# Side-chain changes in a minibinder against archaeal Rpo5

The binder covers a surface of the target where strands and loops lie beside short helical segments, and where aromatic and aliphatic side chains are interspersed with arginines. The target is the DNA-directed RNA polymerase subunit Rpo5 from a Candidatus Woesearchaeota archaeon, and the binder has 90 residues. All structures and binding outcomes here are computed predictions, not measurements.

Target sequence: MAKKTPTRKSSSADNTDAKDTFNVSAHALVPKHEICAQSEKSEVLARYGVQPNQMPRISAHDPAIRHLSCKQGDLIKITRVSETAGTSVFYRIVSSE

Starting binder: GLNDLLFKKMKFRDENGYIIFVQAGPEEKDGKPRPILFVRVRDKNGNKVSDSILFSTIFKLRKYLGIDSKKKIEIIDYSKFRREVIVELQ

Predicted complex (target, then binder):
């Protein structure tokens, strides 16, 4: 089964006329999910002044991360790229559920 | 605003027994964090319906929940009082 690598970046000067965030993935590329190194995890938690249990959670069984061999407590960096909205990053903590 | 709600958690129950968890969390854009709403939905038996719903504004959350758009959404920070507050939806 061939994995398709979509073209990620477009520099087209499209108007960002909608700030809407709605249900993920109906019309967008699957956001990149990657495991943060422990040093990056510590920096992110310190930057926000929170403990891991205060972060939004993602299941270890989630299709976006199950290939990454995540462990409970890992921090996942999620990068969303949109032609109209640009690049944004958010984080989730892996939960064993 | 939503900035005061970062990392706060809320729980709603609709008229059909669905349980809706909402947490505000940061999204970094252009190096600056801004709040978005992470929404998770379970059915009345606790089975996962969705874990991937995001909203950038309170108005979009209100529309998803079916709440009258003329009323302000009162966001209840139950973590401070260690008490679960359930708001029934129409």
């Amino acid at each position: 089964m061939a994995k398709k690598t979509p073209t990620r970046k477009s520099s087209s000067a499209d108007n960002t006329d909608a700030k809407d965030t709605f249900n993920v993935s109906a019309h967008a590329l699957v956001p990149k999910h990657e495991i943060c190194a422990q040093s990056e995890k510590s920096e992110v938690l310190a930057r926000y002044g929170v403990q891991p249990n205060q972060m939004p959670r993602i299941s270890a069984h989630d299709p976006a991360i199950r290939h990454l061999s995540c462990k409970q407590g890992d921090l996942i960096k999620i990068t969303r790229v949109s032609e109209t909205a640009g690049t944004s990053v958010f984080y989730r903590i892996v939960s064993s559920e | 605003g939503l900035n005061d709600l970062l990392f706060k958690k809320m729980k709603f129950r609709d008229e059909n027994g669905y349980i809706i968890f909402v947490q505000a969390g940061p999204e970094e854009k252009d190096g600056k964090p801004r709040p978005i709403l992470f929404v998770r939905v379970r059915d009345k038996n606790g089975n996962k319906v969705s874990d991937s719903i995001l909203f950038s504004t309170i108005f979009k959350l209100r529309k998803y929940l079916g709440i009258d758009s003329k009323k302000k959404i009162e966001i209840i920070d139950y973590s401070k009082f260690r008490r679960e507050v359930i708001v029934e939806l129409q």

In the starting model, the binder's second strand carries Q23 and P26 through K29, and forms a backbone hydrogen bond with target V89. Binder F7 rests against target Y48, V50 and M55, while binder F38 meets target P56, F90 and R92. Mutations always refer to the binder. Each mutant is compared with the parent sequence, meaning the best design up to that point.

## 1. Q23E/E28F

The Q23E/E28F mutant is predicted to bind far more weakly than the parent sequence. Binder Q23 hydrogen-bonds to the backbone of target Q54, while binder E28 forms a salt bridge with target R47 and a hydrogen bond with Y48. Phenylalanine can supply neither of these E28 interactions, a plausible cost, although the mutant has no reliable placement on the target.

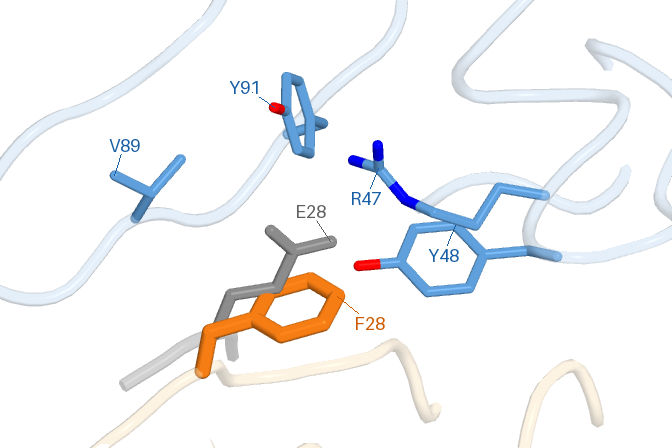
E28F overlaid on the earlier design's pose near target R47, Y48 and V89, with the old side chain gray, the new one orange and target residues blue. Dashes in these pictures mark polar contacts in a single prediction; the text counts only contacts that most of the models share.

## 2. F7Y/I53M

F7Y/I53M is expected to weaken binding greatly. Binder F7, on the first strand, lies against target Y48, V50 and M55, whereas binder I53 makes no lasting contact. The added hydroxyl may suit this largely nonpolar patch poorly, but the mutant's position is too uncertain to show it.

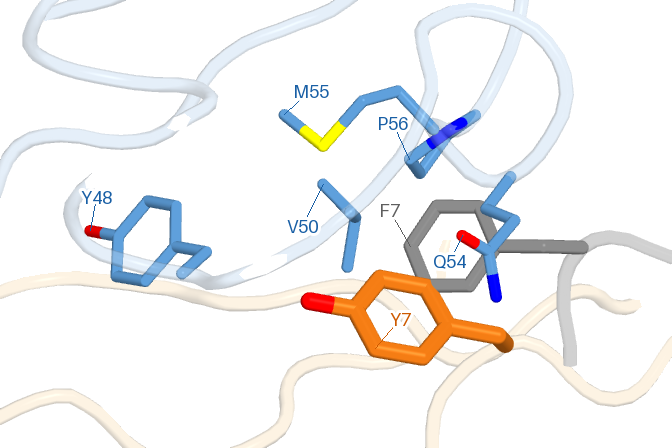
F7Y with target Y48, V50 and M55.

## 3. P26R/R42F

For P26R/R42F, computed binding is judged much worse. Binder P26 sits against target Y48, and binder R42, on the third strand, only grazes target E97. No dependable complex emerges. Replacing a compact, rigid ring with a long, charged chain could disturb the second strand, though R42F may also contribute.

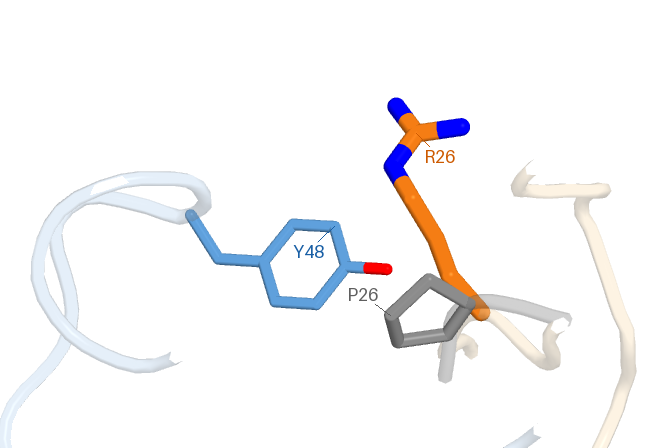
P26R overlaid on the earlier design's pose beside target Y48.

## 4. Q23I/L54R

The Q23I/L54R mutant is modelled as a weaker binder than the parent sequence, and its docking is uncertain. Isoleucine cannot reproduce the side-chain hydrogen bond from binder Q23 to the target Q54 backbone. On the fourth strand, arginine replaces the leucine touching target F90 and may be repelled by the nearby target arginines.

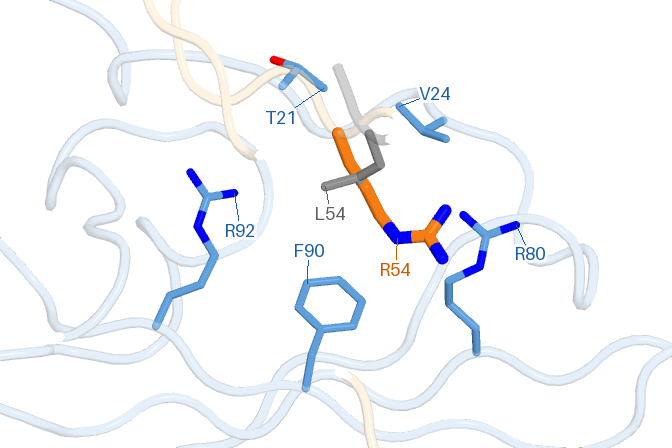
L54R with target R80, F90 and R92.

## 5. F38E/I53T

The prediction is that F38E/I53T weakens binding. On the third strand, binder E38 retains contact with target P56 and forms a salt bridge with R92, but loses the phenylalanine's contact with F90. Binder position 53 stays out of the interface.

The binder shifts, bringing its P33, I36 and D77 to target Y48, F90 and R80, respectively, while losing its Q23 hydrogen bond and L54 contact. The new charge pairs apparently do not compensate for what is lost.

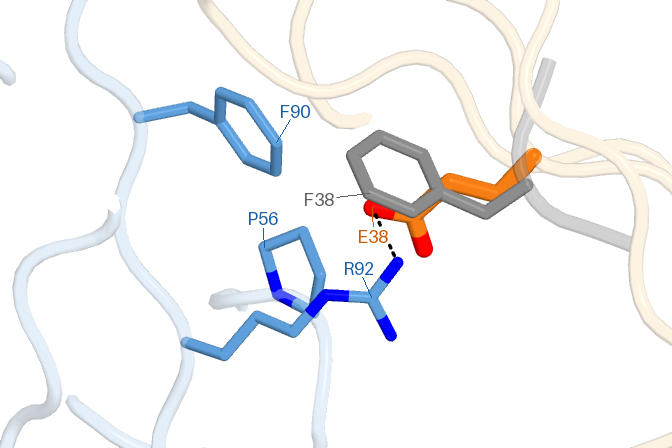
F38E with target P56, F90 and R92.

## 6. P26V/L54I

P26V/L54I is judged far worse in predicted binding and yields no trustworthy pose. The parent sequence sets binder P26 against target Y48 and binder L54 against target F90. Both replacements remain nonpolar but branch close to the backbone, suggesting that shape matters at one or both sites.

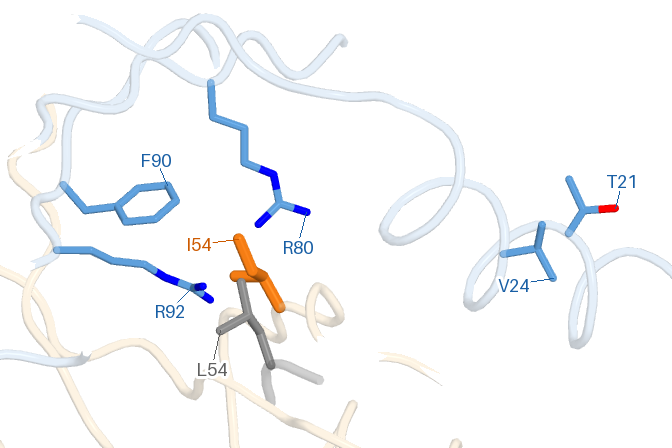
L54I with target R80, F90 and R92.

## 7. G25I/S52E

The G25I/S52E mutant is predicted to be the stronger binder and becomes the parent sequence. Where binder G25 made no steady contact, I25 extends from the second strand to target P56 and F90. In a binder loop, S52 only brushed target R92, whereas E52 lies along it and forms a salt bridge, despite approaching the like-charged target D62.

The pose also shifts. Added nonpolar contact and charge pairing are both plausible benefits, and their shares cannot be separated.

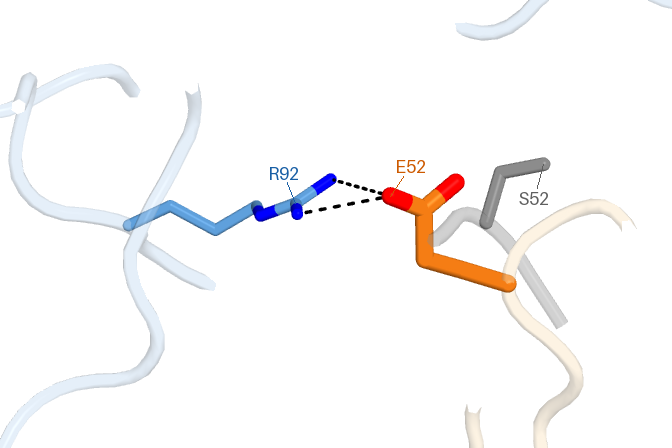
S52E beside target R92, with the old binder overlaid on the new pose.

## 8. I25V/E27F

I25V/E27F is expected to weaken binding sharply, and the complex is poorly defined. Valine shortens the binder side chain that reaches target P56 and F90. Phenylalanine removes the carboxylate with which binder E27 pairs with target R80 and hydrogen-bonds to S88. Either change could loosen the second strand's hold.

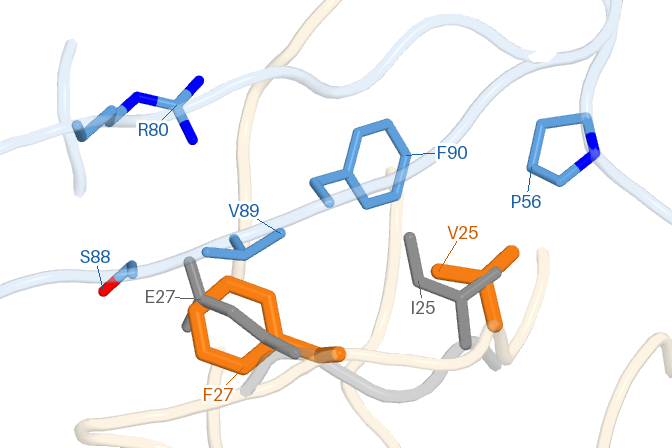
E27F and I25V with target P56, R80, S88 and F90.

## 9. E28Y/F38T

Computed binding of E28Y/F38T is judged much poorer, with no credible placement. Tyrosine can form hydrogen bonds but lacks the charge that pairs binder E28 with target R47. Threonine is probably too small to span target P56, F90 and R92 as binder F38 does.

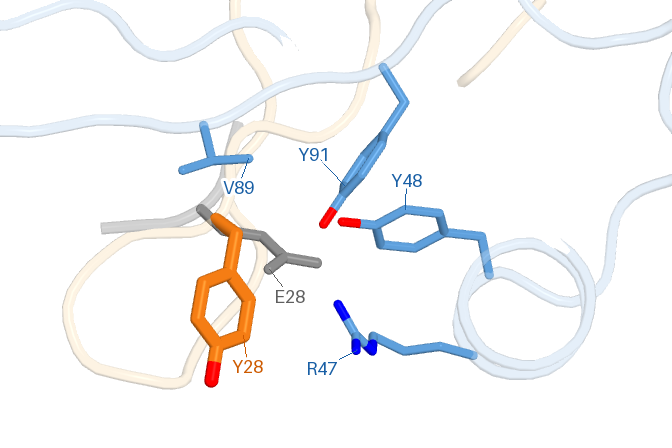
E28Y with target R47, Y48 and V89.

## 10. K48I/R83N

The K48I/R83N mutant is modelled as a far stronger binder, and both mutations enter the parent sequence. Both lie in binder loops, without steady target contact before or after. The pose shifts, and binder R40 gains a hydrogen bond to the target R57 backbone while approaching the like-charged R92. Binder D51 replaces E52 as the acidic neighbor of target D62.

These contacts do not readily explain so large a gain. Removing positive charge might ease the approach to an arginine-bearing surface, or the loops might settle differently.

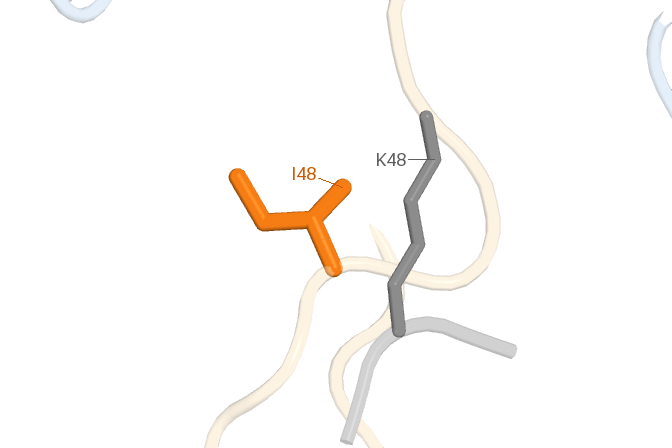
K48I, with no target residue close enough to be drawn.

## 11. F38L/S50V

The prediction is that F38L/S50V greatly weakens binding. In the parent sequence, binder F38 now touches target P56 and R92, and leucine retains only P56. Binder loop position 50 makes no steady contact with either side chain, but binder E52 loses a hydrogen bond to target H33. An aromatic face may support the target arginine in a way leucine cannot.

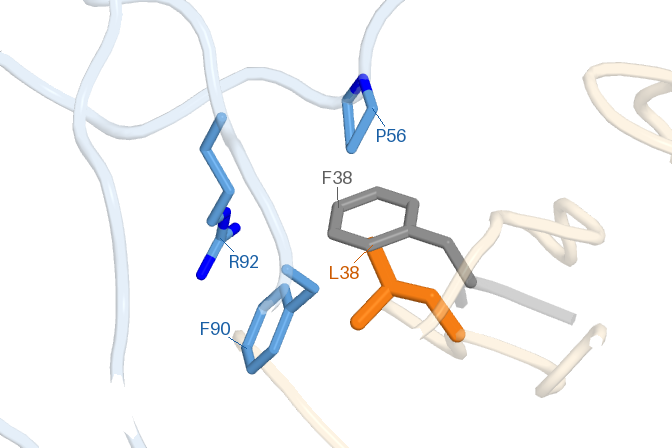
F38L with target P56, F90 and R92.

## 12. K9R/F38L

K9R/F38L is judged worse in modelled binding. On the first strand, binder R9 hydrogen-bonds to the backbone of target N53, which K9 scarcely reached, and binder Q23 gains contact with target P56. However, L38 again misses target R92, and the hydrogen bonds from binder R40 to target R57 and from binder E52 to target H33 disappear. The repeated pattern points toward F38L as a liability.

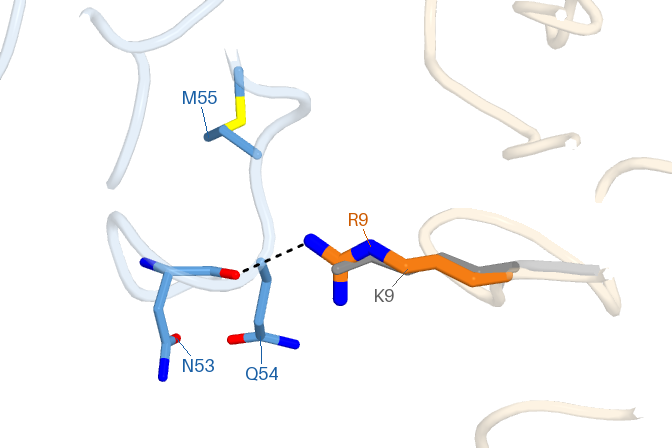
K9R with target N53, Q54 and M55.

## 13. F7W/E52F

The F7W/E52F mutant is predicted to be much the weaker binder. W7 preserves the contacts with target Y48, V50 and M55. In contrast, F52 abandons those of binder E52, which hydrogen-bonds to target H33, touches I78 and F90, and forms a salt bridge with R92.

The binder moves: its E27 and I36 reach target F90, its R34 nears the like-charged target R80, and its L54 leaves both. Loss of the glutamate is the likelier cause, although the larger tryptophan could contribute to the movement.

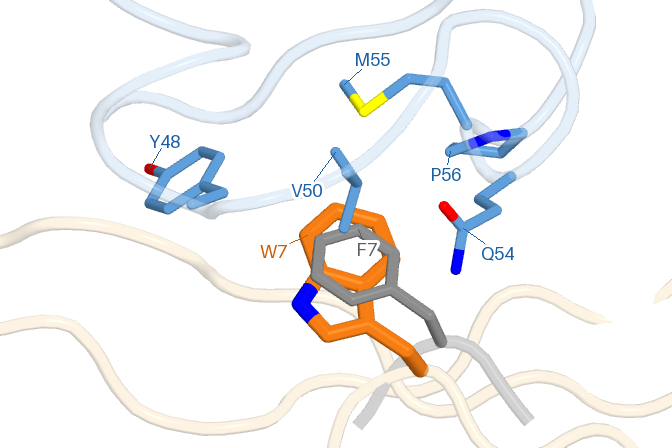
F7W with target Y48, V50 and M55.

## 14. K9R/F59Y

K9R/F59Y is expected to leave binding about unchanged, so the parent sequence is retained. Binder R9 again hydrogen-bonds to the target N53 backbone and also touches Q54, while position 59, in a binder helix, stays clear of the target. The added contacts bring no evident net benefit. The apparent tolerance of K9R strengthens the case against F38L in mutant 12.

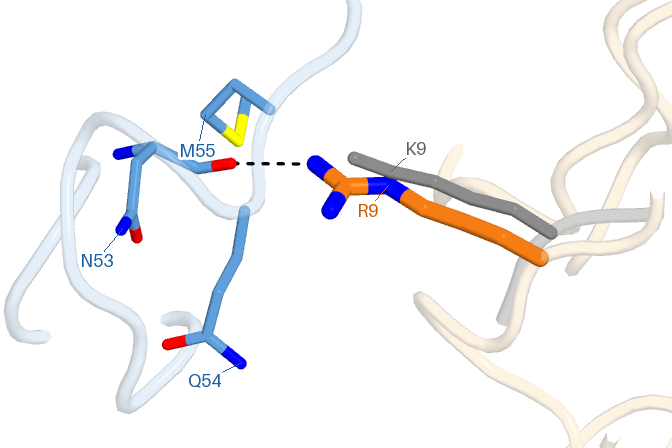
K9R with target N53, Q54 and M55.

## 15. E27W/L54E

Predicted binding of E27W/L54E is judged far worse, and no well-defined pose results. A bulky indole replaces the binder glutamate that hydrogen-bonds to target S88. Binder L54 touches target R80 and F90, and although glutamate could in principle pair with the arginine, it probably makes a poor partner for the aromatic ring.

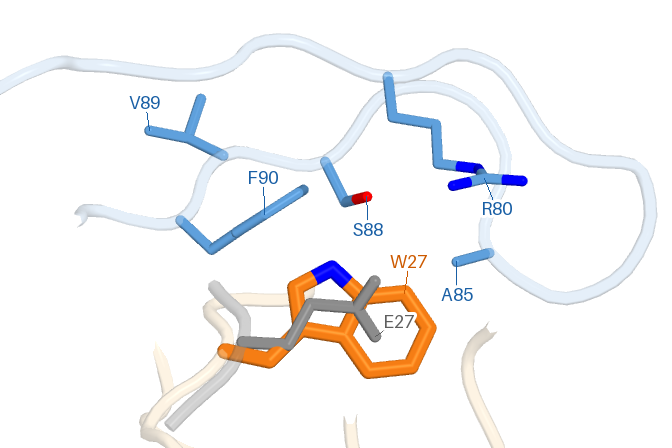
E27W with target R80, S88 and F90.

## 16. F7Y/E28D

The F7Y/E28D mutant is modelled as a far weaker binder and cannot be placed reliably. Aspartate keeps the charge of binder E28 but may be too short to engage both target R47 and Y48. Because F7Y also appears in mutant 2, with a similarly large predicted loss, the hydroxyl is an equally plausible cause.

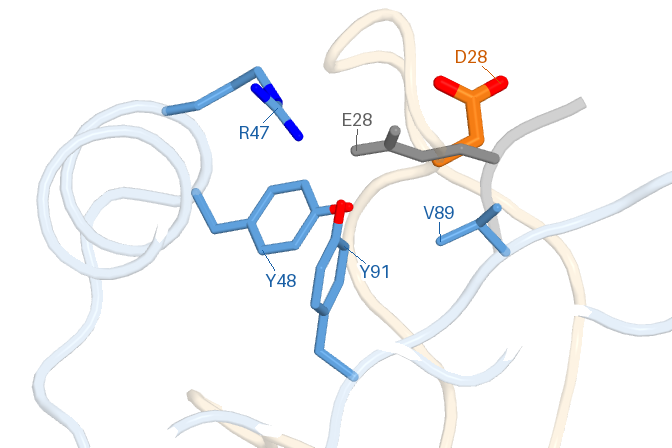
E28D overlaid on the earlier design's pose near target R47, Y48 and V89.

## 17. E27G/E52Q

The prediction is that E27G/E52Q weakens binding severely, leaving the binder's position unresolved. Glycine removes the side chain that meets target S88 and may make the second strand more flexible. Glutamine keeps the length of binder E52 but cannot form its salt bridge with target R92.

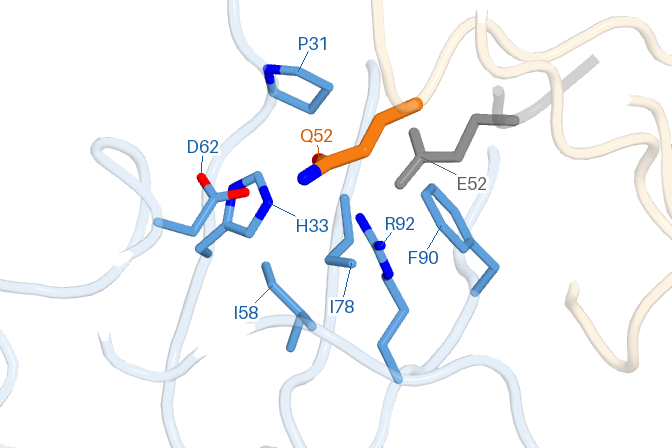
E52Q with target H33, I78, F90 and R92.

## Final design and preferences of the target

The best design is mutant 10, carrying G25I/K48I/S52E/R83N. It is predicted to bind far more strongly than the starting binder, with a confidently modelled interface.

Final binder: GLNDLLFKKMKFRDENGYIIFVQAIPEEKDGKPRPILFVRVRDKNGNIVSDEILFSTIFKLRKYLGIDSKKKIEIIDYSKFRNEVIVELQ

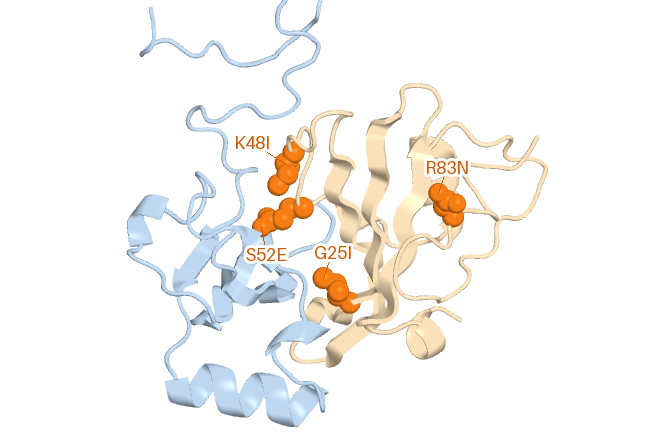
The final complex, with the target pale blue, the binder pale orange and side chains that differ from the start as orange spheres.

Because every mutant changes two positions, preferences at single sites are inferences. The predictions favor an intact second strand in the binder, with Q23 hydrogen-bonding to the target Q54 backbone, compact P26 against target Y48, and E27 and K29 engaging target S88 and A85. Binder E28 pairs with target R47 and Y48 through its side chain and with V89 through its backbone.

Around this strand, the predictions favor nonpolar side chains of particular shapes: binder F7 against target Y48, V50 and M55, binder I25 against target P56 and F90, binder F38 against target P56 and R92, and binder L54 against target R80 and F90. Glutamate at binder position 52 suits target H33 and R92, with binder D51 also pairing with R92. Outside the interface, the uncharged binder pair I48 and N83 is favored over the original basic residues.

The changes to avoid, on these predictions, are replacing the glutamates at binder positions 27, 28 and 52, giving up the aromatic ring at 38, adding a hydroxyl at 7, and altering the shape or charge at 26 or 54. An extra salt bridge or hydrogen bond does not reliably improve predicted binding, particularly when existing contacts are lost with it.